Student: How does a nanobody grip a site that mixes charged side chains, exposed backbone and small hydrophobic patches? The target is EACC1, effector-associated constant component 1, from Amycolatopsis.

Target: MSDSEPTLELRVHRGGNAVLTERLTRELYAELNEFEDVVMRYAPPAPPGENSKSAVADAVTLWAFLSTAATVTGTVLVQAIKTWAEAKRCTVRLTIGDAEIELPQGLDDAQERVIVKLLEERRS

Starting nanobody: QVQLVESGGGLVQPGRSLRLSCAASGYDGIIKIMAWYRQAPGKQRELVASITRGGNTNYADSVKGRFTISRDNGKNTVYLQMNSLKPEDTAVYYCNVDFSDYWGQGTQVTVSS

Folding the sequences together gives this model.
Amino acid sequence: MSDSEPTLELRVHRGGNAVLTERLTRELYAELNEFEDVVMRYAPPAPPGENSKSAVADAVTLWAFLSTAATVTGTVLVQAIKTWAEAKRCTVRLTIGDAEIELPQGLDDAQERVIVKLLEERRS
Amino acid sequence: QVQLVESGGGLVQPGRSLRLSCAASGYDGIIKIMAWYRQAPGKQRELVASITRGGNTNYADSVKGRFTISRDNGKNTVYLQMNSLKPEDTAVYYCNVDFSDYWGQGTQVTVSS
Repeated sequence: MSDSEPTLELRVHRGGNAVLTERLTRELYAELNEFEDVVMRYAPPAPPGENSKSAVADAVTLWAFLSTAATVTGTVLVQAIKTWAEAKRCTVRLTIGDAEIELPQGLDDAQERVIVKLLEERRS
Repeated sequence: QVQLVESGGGLVQPGRSLRLSCAASGYDGIIKIMAWYRQAPGKQRELVASITRGGNTNYADSVKGRFTISRDNGKNTVYLQMNSLKPEDTAVYYCNVDFSDYWGQGTQVTVSS
């Protein structure tokens, strides 16, 4: 069942505004799902935690799956997310395996190369 | 509910060919990615080939040049043409759609002298 892991997880954050964050999350889903070779899913809700007051308890996590047959590259995908986040004035947290980064502000050239390499290694 | 039905496997001698088919039903919406995986006894399931709706393909190194994946988008059916079969191709072959957790029963391919 190892094939059920996403290539990357995405979470949108906009200054604690839950309603706007949910709308932006649906917009990001639609934006990335337009790539022919990217499969988007909503992650299952996290189990209720010991602390129901967690700020992330209401956040929706997106899953993205990239095919090894795809023409879209990790670089193109990361740049598309960065450009989208800049336009919407929000941040998007990317999780790729154990690595996390926030776009648009958390990425320099060296970090981008590492993240893109991780994405390419995780493609199915 | 999604159903995947693999067919076309069999017992063949090395150097021969087989063509596998898999029909997907019960899927709501467009299937973007179709793929073939295989699992030999005692080993993990591995990707053999994948194909996008637009026809872009990828193959495992062990099968490049010998196997060809194709799909019929109108029938949600994926095919695997397997030429120049080798004993190491012996496995149960499974199709998958859109990286789902659903798996059919698969079809056995056995390549033996």

Tutor: It has to pair polar groups while covering the greasy ones. Numbering along each chain sequentially, binder Lys32 in CDR1 hydrogen-bonds to the backbone of target Asn33, Phe35 and Val38. CDR3 meets the strand carrying target Val39 and Arg41, while CDR2 reaches the target loop around Thr68. All structures and binding changes here come from computation, not lab measurement.

Student: Following S50Y and F99S, how does predicted binding compare with the start?

Tutor: It is worse, and no reliable pose emerges. Binder Ser50 only grazed target Ser67, Thr68 and Ala69, whereas Phe99 lay against Val39, Phe65, Leu66, Ser67 and Ser124. Losing that ring could hurt, as could crowding by tyrosine.

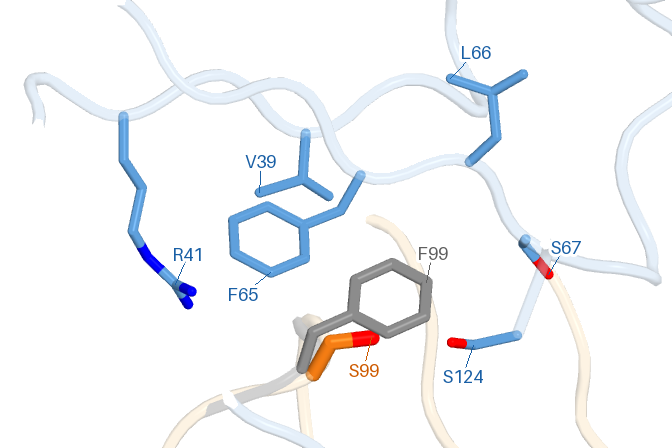
F99S overlaid on the earlier pose near target Val39 and Phe65, with the old side chain gray, the new orange and target residues blue. In every panel, a dashed line is a polar contact in that particular model; only those that persist from model to model count as bonds in the text.

Student: Is the D98Y, S100Y variant predicted to be better, worse or the same?

Tutor: Worse, with its placement uncertain. Binder Asp98 touched target Val39 and made a backbone hydrogen bond to Arg41, which Ser100 brushed. The rings may be too bulky here, though neither can be blamed individually.

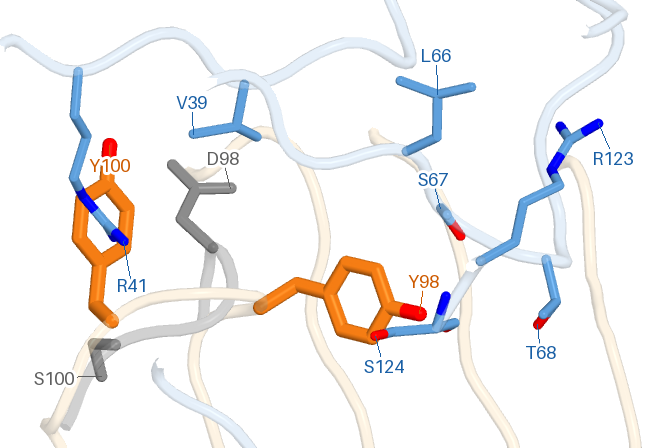
D98Y and S100Y overlaid on the earlier pose near target Val39 and Arg41.

Student: For S100D, is modelled binding stronger or weaker?

Tutor: Much stronger, making this the best design so far. Like the serine, binder Asp100 hardly touches target Arg41, though Lys32 gains contact with target Glu36. Attraction between carboxylate and arginine is plausible, but the contacts show no salt bridge.

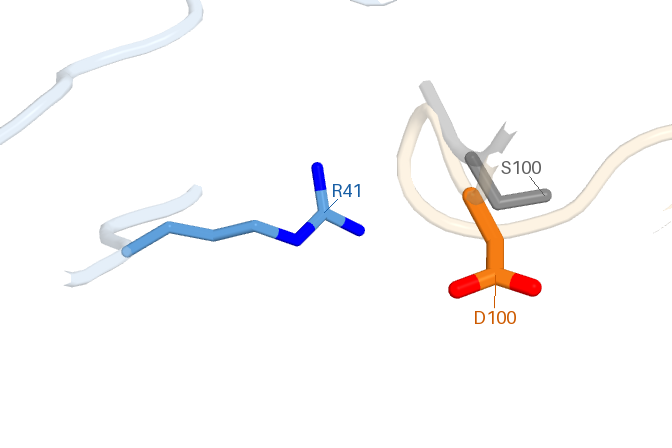
S100D beside target Arg41.

Student: Keeping Asp100, what is the predicted effect of I51W with G54N?

Tutor: Decline, and a steep one. In CDR2, Ile51 skimmed target Ala69 and Gly54 skimmed Glu36. With no dependable pose, I can only suspect that one or both larger side chains disturb the loop.

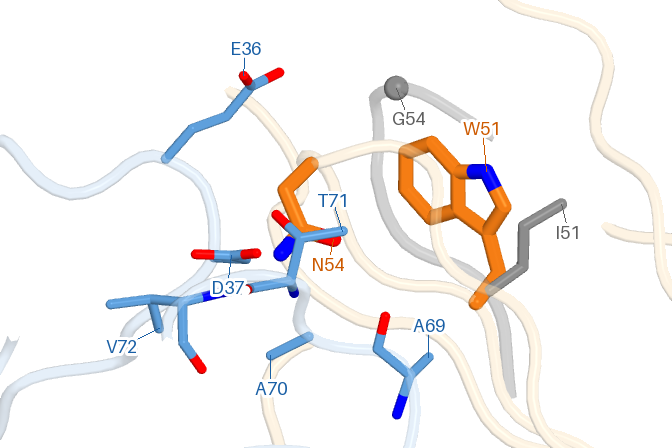
I51W and G54N overlaid on the earlier pose near target Glu36 and Ala69.

Student: What's the computed outcome of N56G with D100E?

Tutor: A large reduction, leaving the pose unsettled. Glycine removes the binder side chain that rested on target Thr71, while glutamate keeps the charge near Arg41 but lengthens its reach. Either could matter.

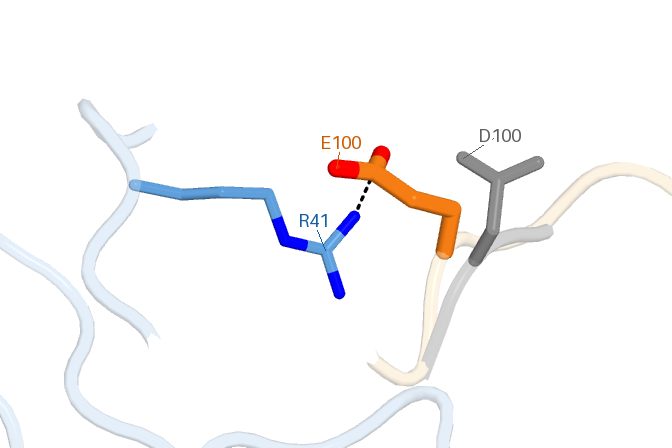
D100E beside target Arg41.

Student: Briefly, how is N58M expected to change binding?

Tutor: It erodes binding badly. Binder Asn58 hydrogen-bonded to target Thr68 and nestled against Thr68 and Ala69. The variant has no trustworthy pose, perhaps because methionine is longer and a poor hydrogen-bond partner.

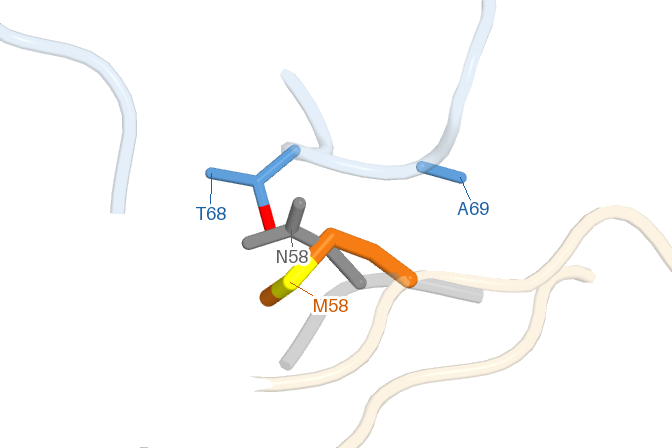
N58M beside target Thr68 and Ala69.

Student: How does N56P compare with the best design so far?

Tutor: It is predicted to bind far worse. Where binder Asn56 sat against target Thr71, proline only brushes Thr71 and Ala69. Lost packing and a constrained CDR2 backbone may both contribute.

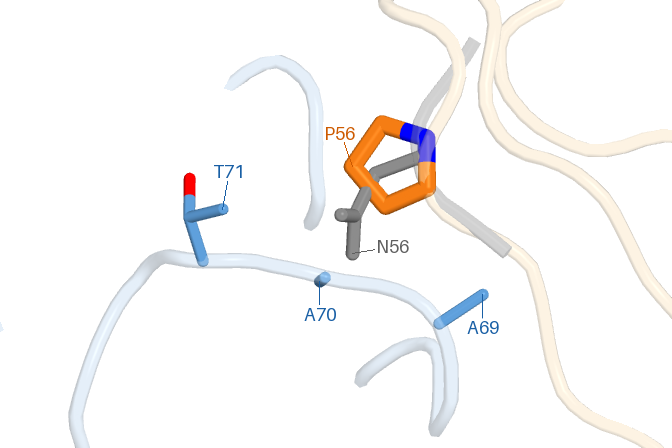
N56P near target Ala69, Ala70 and Thr71.

Student: Is G54R better, worse or the same?

Tutor: Far worse in the prediction, with no clear pose. Binder Gly54 lay at the edge of target Glu36, so arginine offers an opposite charge, but its bulk may not fit this loop.

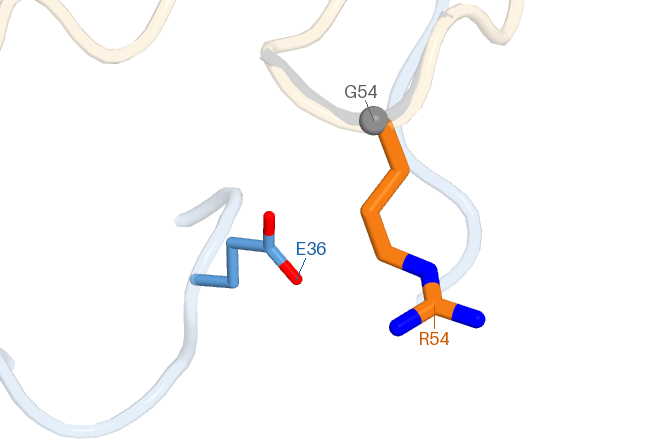
G54R overlaid on the earlier pose near target Glu36.

Student: Stronger or weaker for S50W?

Tutor: Much weaker, as modelled, and the binder finds no convincing placement. Its small Ser50 sat just off target Ser67, Thr68 and Ala69. Tryptophan probably crowds that loop, as tyrosine may have earlier.

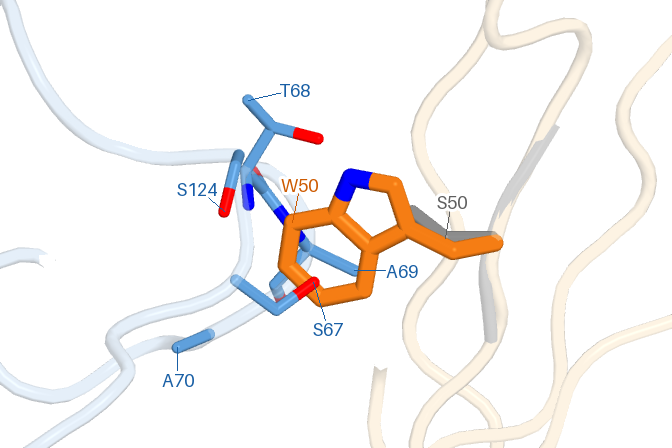
S50W overlaid on the earlier pose near target Ser67, Thr68 and Ala69.

Student: A verdict on the expected effect of I33A?

Tutor: Decline. It is large, and the pose becomes doubtful. Binder Ile33 leaned on target Ser67, and alanine may leave a gap there or give neighbouring Lys32 less support.

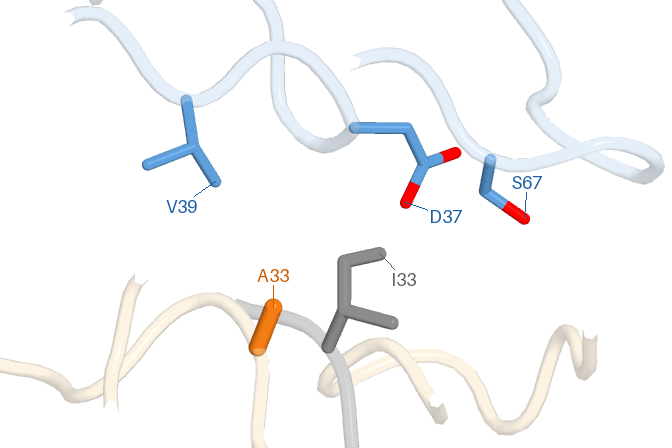
I33A near target Asp37, Val39 and Ser67.

Student: What's the outcome of N56G with D100G?

Tutor: A large predicted reduction, without a reliable pose. The binder gives up the side chain touching target Thr71 and the charge near Arg41, and both loops probably loosen. Their shares cannot be separated.

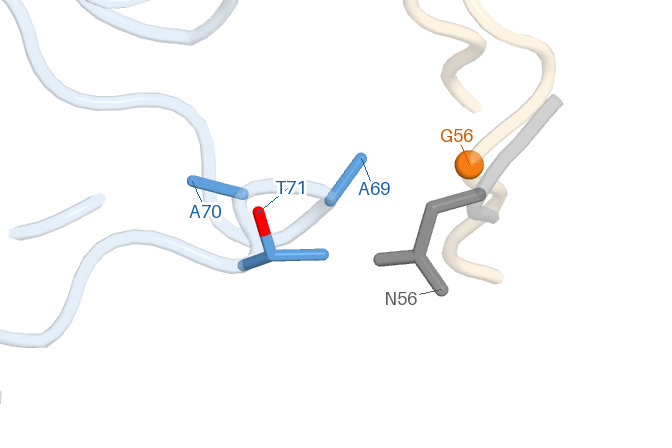
N56G near target Ala69, Ala70 and Thr71.

Student: What does D101P do?

Tutor: It boosts predicted binding and joins S100D in the best design so far. Binder Asp101 grazed target Asp3 and Ser4, while proline makes no lasting contact. It may stiffen CDR3 or relieve repulsion between the aspartates.

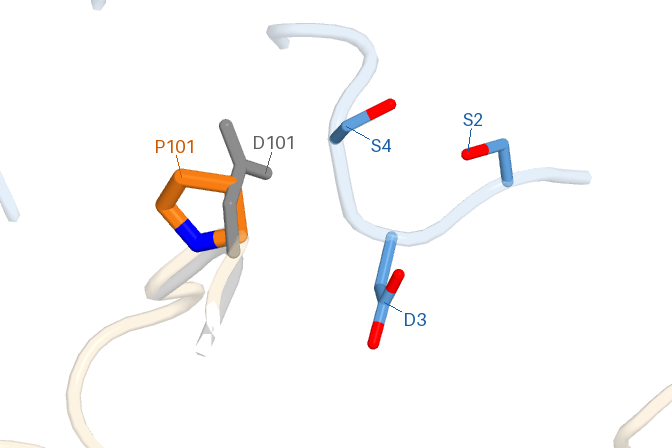
D101P near target Ser2, Asp3 and Ser4.

Student: Following G54A and N58S, how does the binder compare?

Tutor: It is predicted to bind better, so both mutations carry forward. Binder Ala54 drops the faint contact with target Glu36, while Ser58 keeps the hydrogen bond to Thr68 and the packing on Thr68 and Ala69. These contacts don't explain the gain or assign it to either mutation.

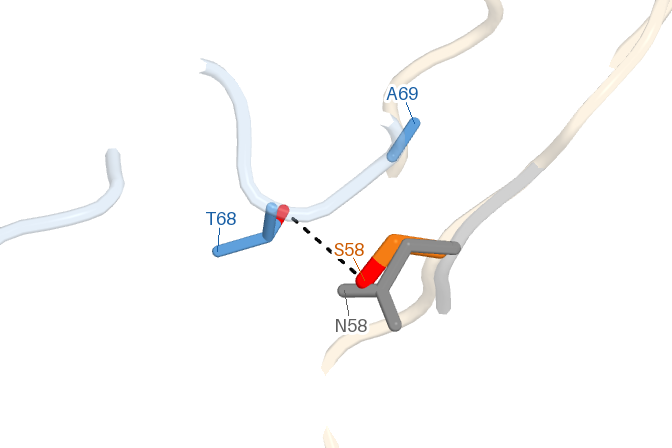
N58S beside target Thr68 and Ala69.

Student: Is S58G then better, worse or the same?

Tutor: Worse, by computation. Glycine loses the hydrogen bond to target Thr68 and scarcely reaches Thr68 or Ala69, while binder Lys32 slips off Val39. Binder Leu47 gains packing on Thr68 and Ser124, and Ser50 bonds to the Ala69 backbone, apparently without compensating.

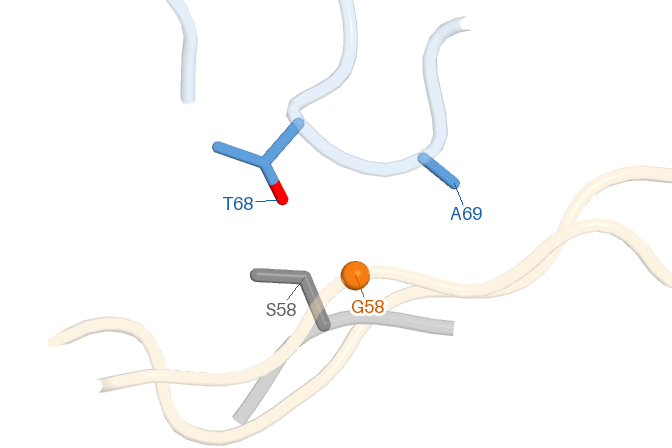
S58G beside target Thr68 and Ala69.

Student: Does D100P make modelled binding stronger or weaker?

Tutor: Far weaker, with no dependable pose. Proline removes the binder's charge near target Arg41 and, next to Pro101, may distort the stretch of CDR3 that meets the target strand.

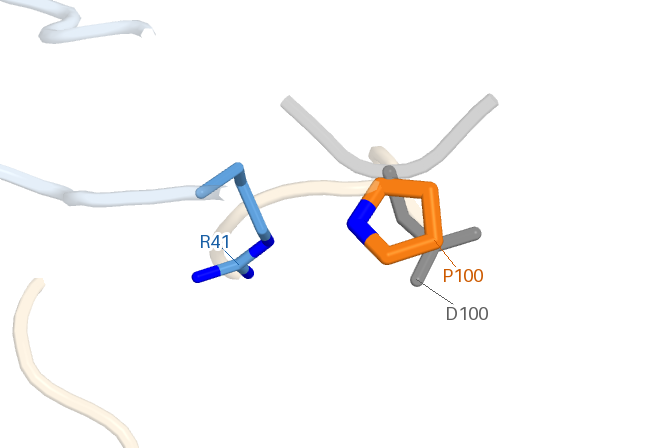
D100P beside target Arg41.

Student: Can you sum up the prediction for D98N?

Tutor: Decline. Binder Asn98 retains the packing on target Val39 and the backbone hydrogen bond to Arg41, and binder Trp103 even gains a bond to target Asp3. Losing negative charge near Arg41 is a plausible cause.

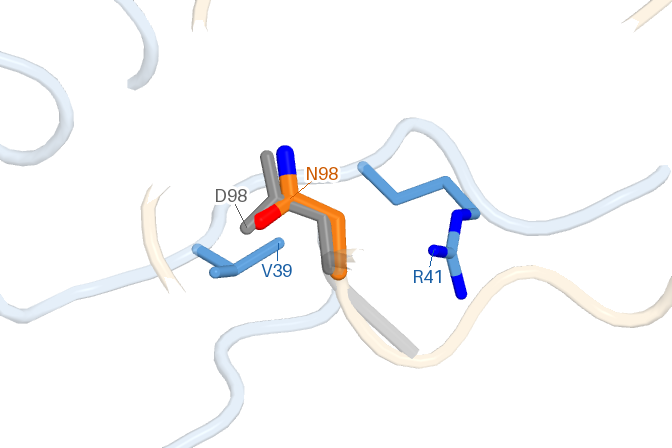
D98N beside target Val39 and Arg41.

Student: What's the outcome of D98N together with P101G?

Tutor: A large predicted reduction. Binder Asn98 again keeps its contacts, but position 101 shifts from grazing target Arg41 to grazing Met1 and Asp3, and Ser50 loses a hydrogen bond to target Ser67. The drop exceeds that of D98N alone, suggesting that proline's rigidity helps.

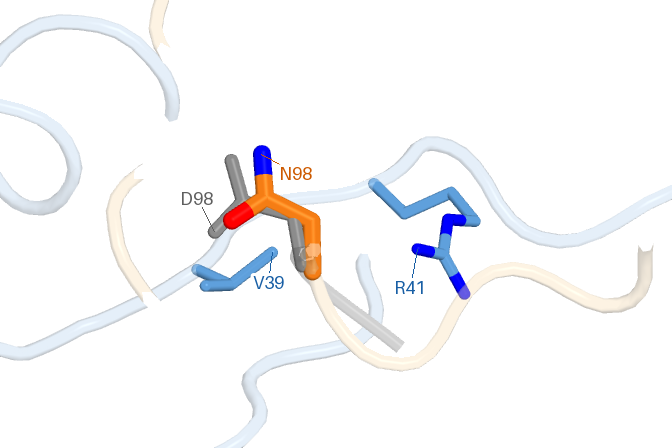
D98N beside target Val39 and Arg41.

Student: How does I51V change binding?

Tutor: It leaves predicted binding about as it is, so isoleucine stays. Either binder residue only skims target Ala69. Ser50 loses its hydrogen bonds to target Ser67 and Thr68, which suggests those bonds are not decisive.

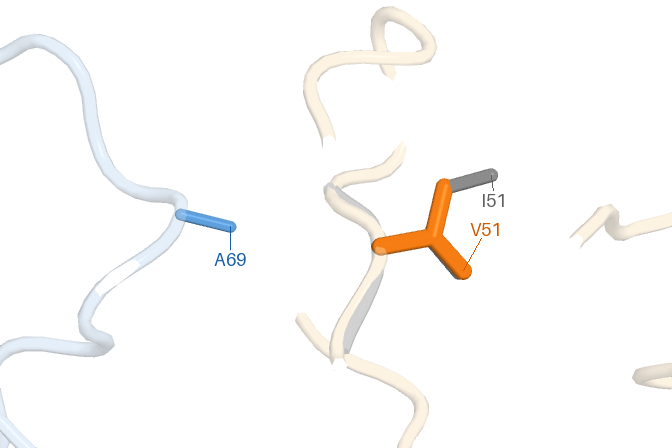
I51V beside target Ala69.

Student: Which design is best overall?

Tutor: The one carrying G54A, N58S, S100D and D101P, predicted to bind far better than the start, with a confidently modelled interface.

Its sequence: QVQLVESGGGLVQPGRSLRLSCAASGYDGIIKIMAWYRQAPGKQRELVASITRAGNTSYADSVKGRFTISRDNGKNTVYLQMNSLKPEDTAVYYCNVDFDPYWGQGTQVTVSS

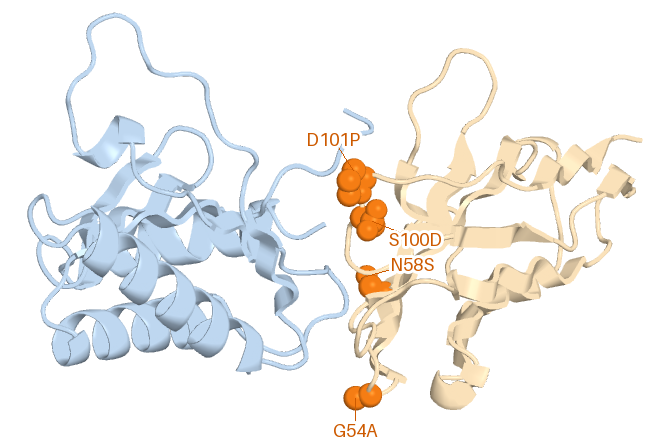
The final complex, with the target pale blue, the binder pale orange and side chains that differ from the start as orange spheres.

Student: So what does this target want from a binder?

Tutor: The predictions favor a branched hydrophobic Ile33 against target Ser67, a small polar residue at binder 58 bonding to Thr68, and Asn56 against Thr71. Binder Lys32, bonding to the target backbone, and aromatic Phe99, covering Val39 and Phe65, look central, though neither is varied alone. Near target Arg41, the predictions favor aspartates at binder 98 and 100, followed by proline at 101. Keep binder 50 and 54 small, and avoid methionine or glycine at 58, proline at 56 or 100, and alanine at 33.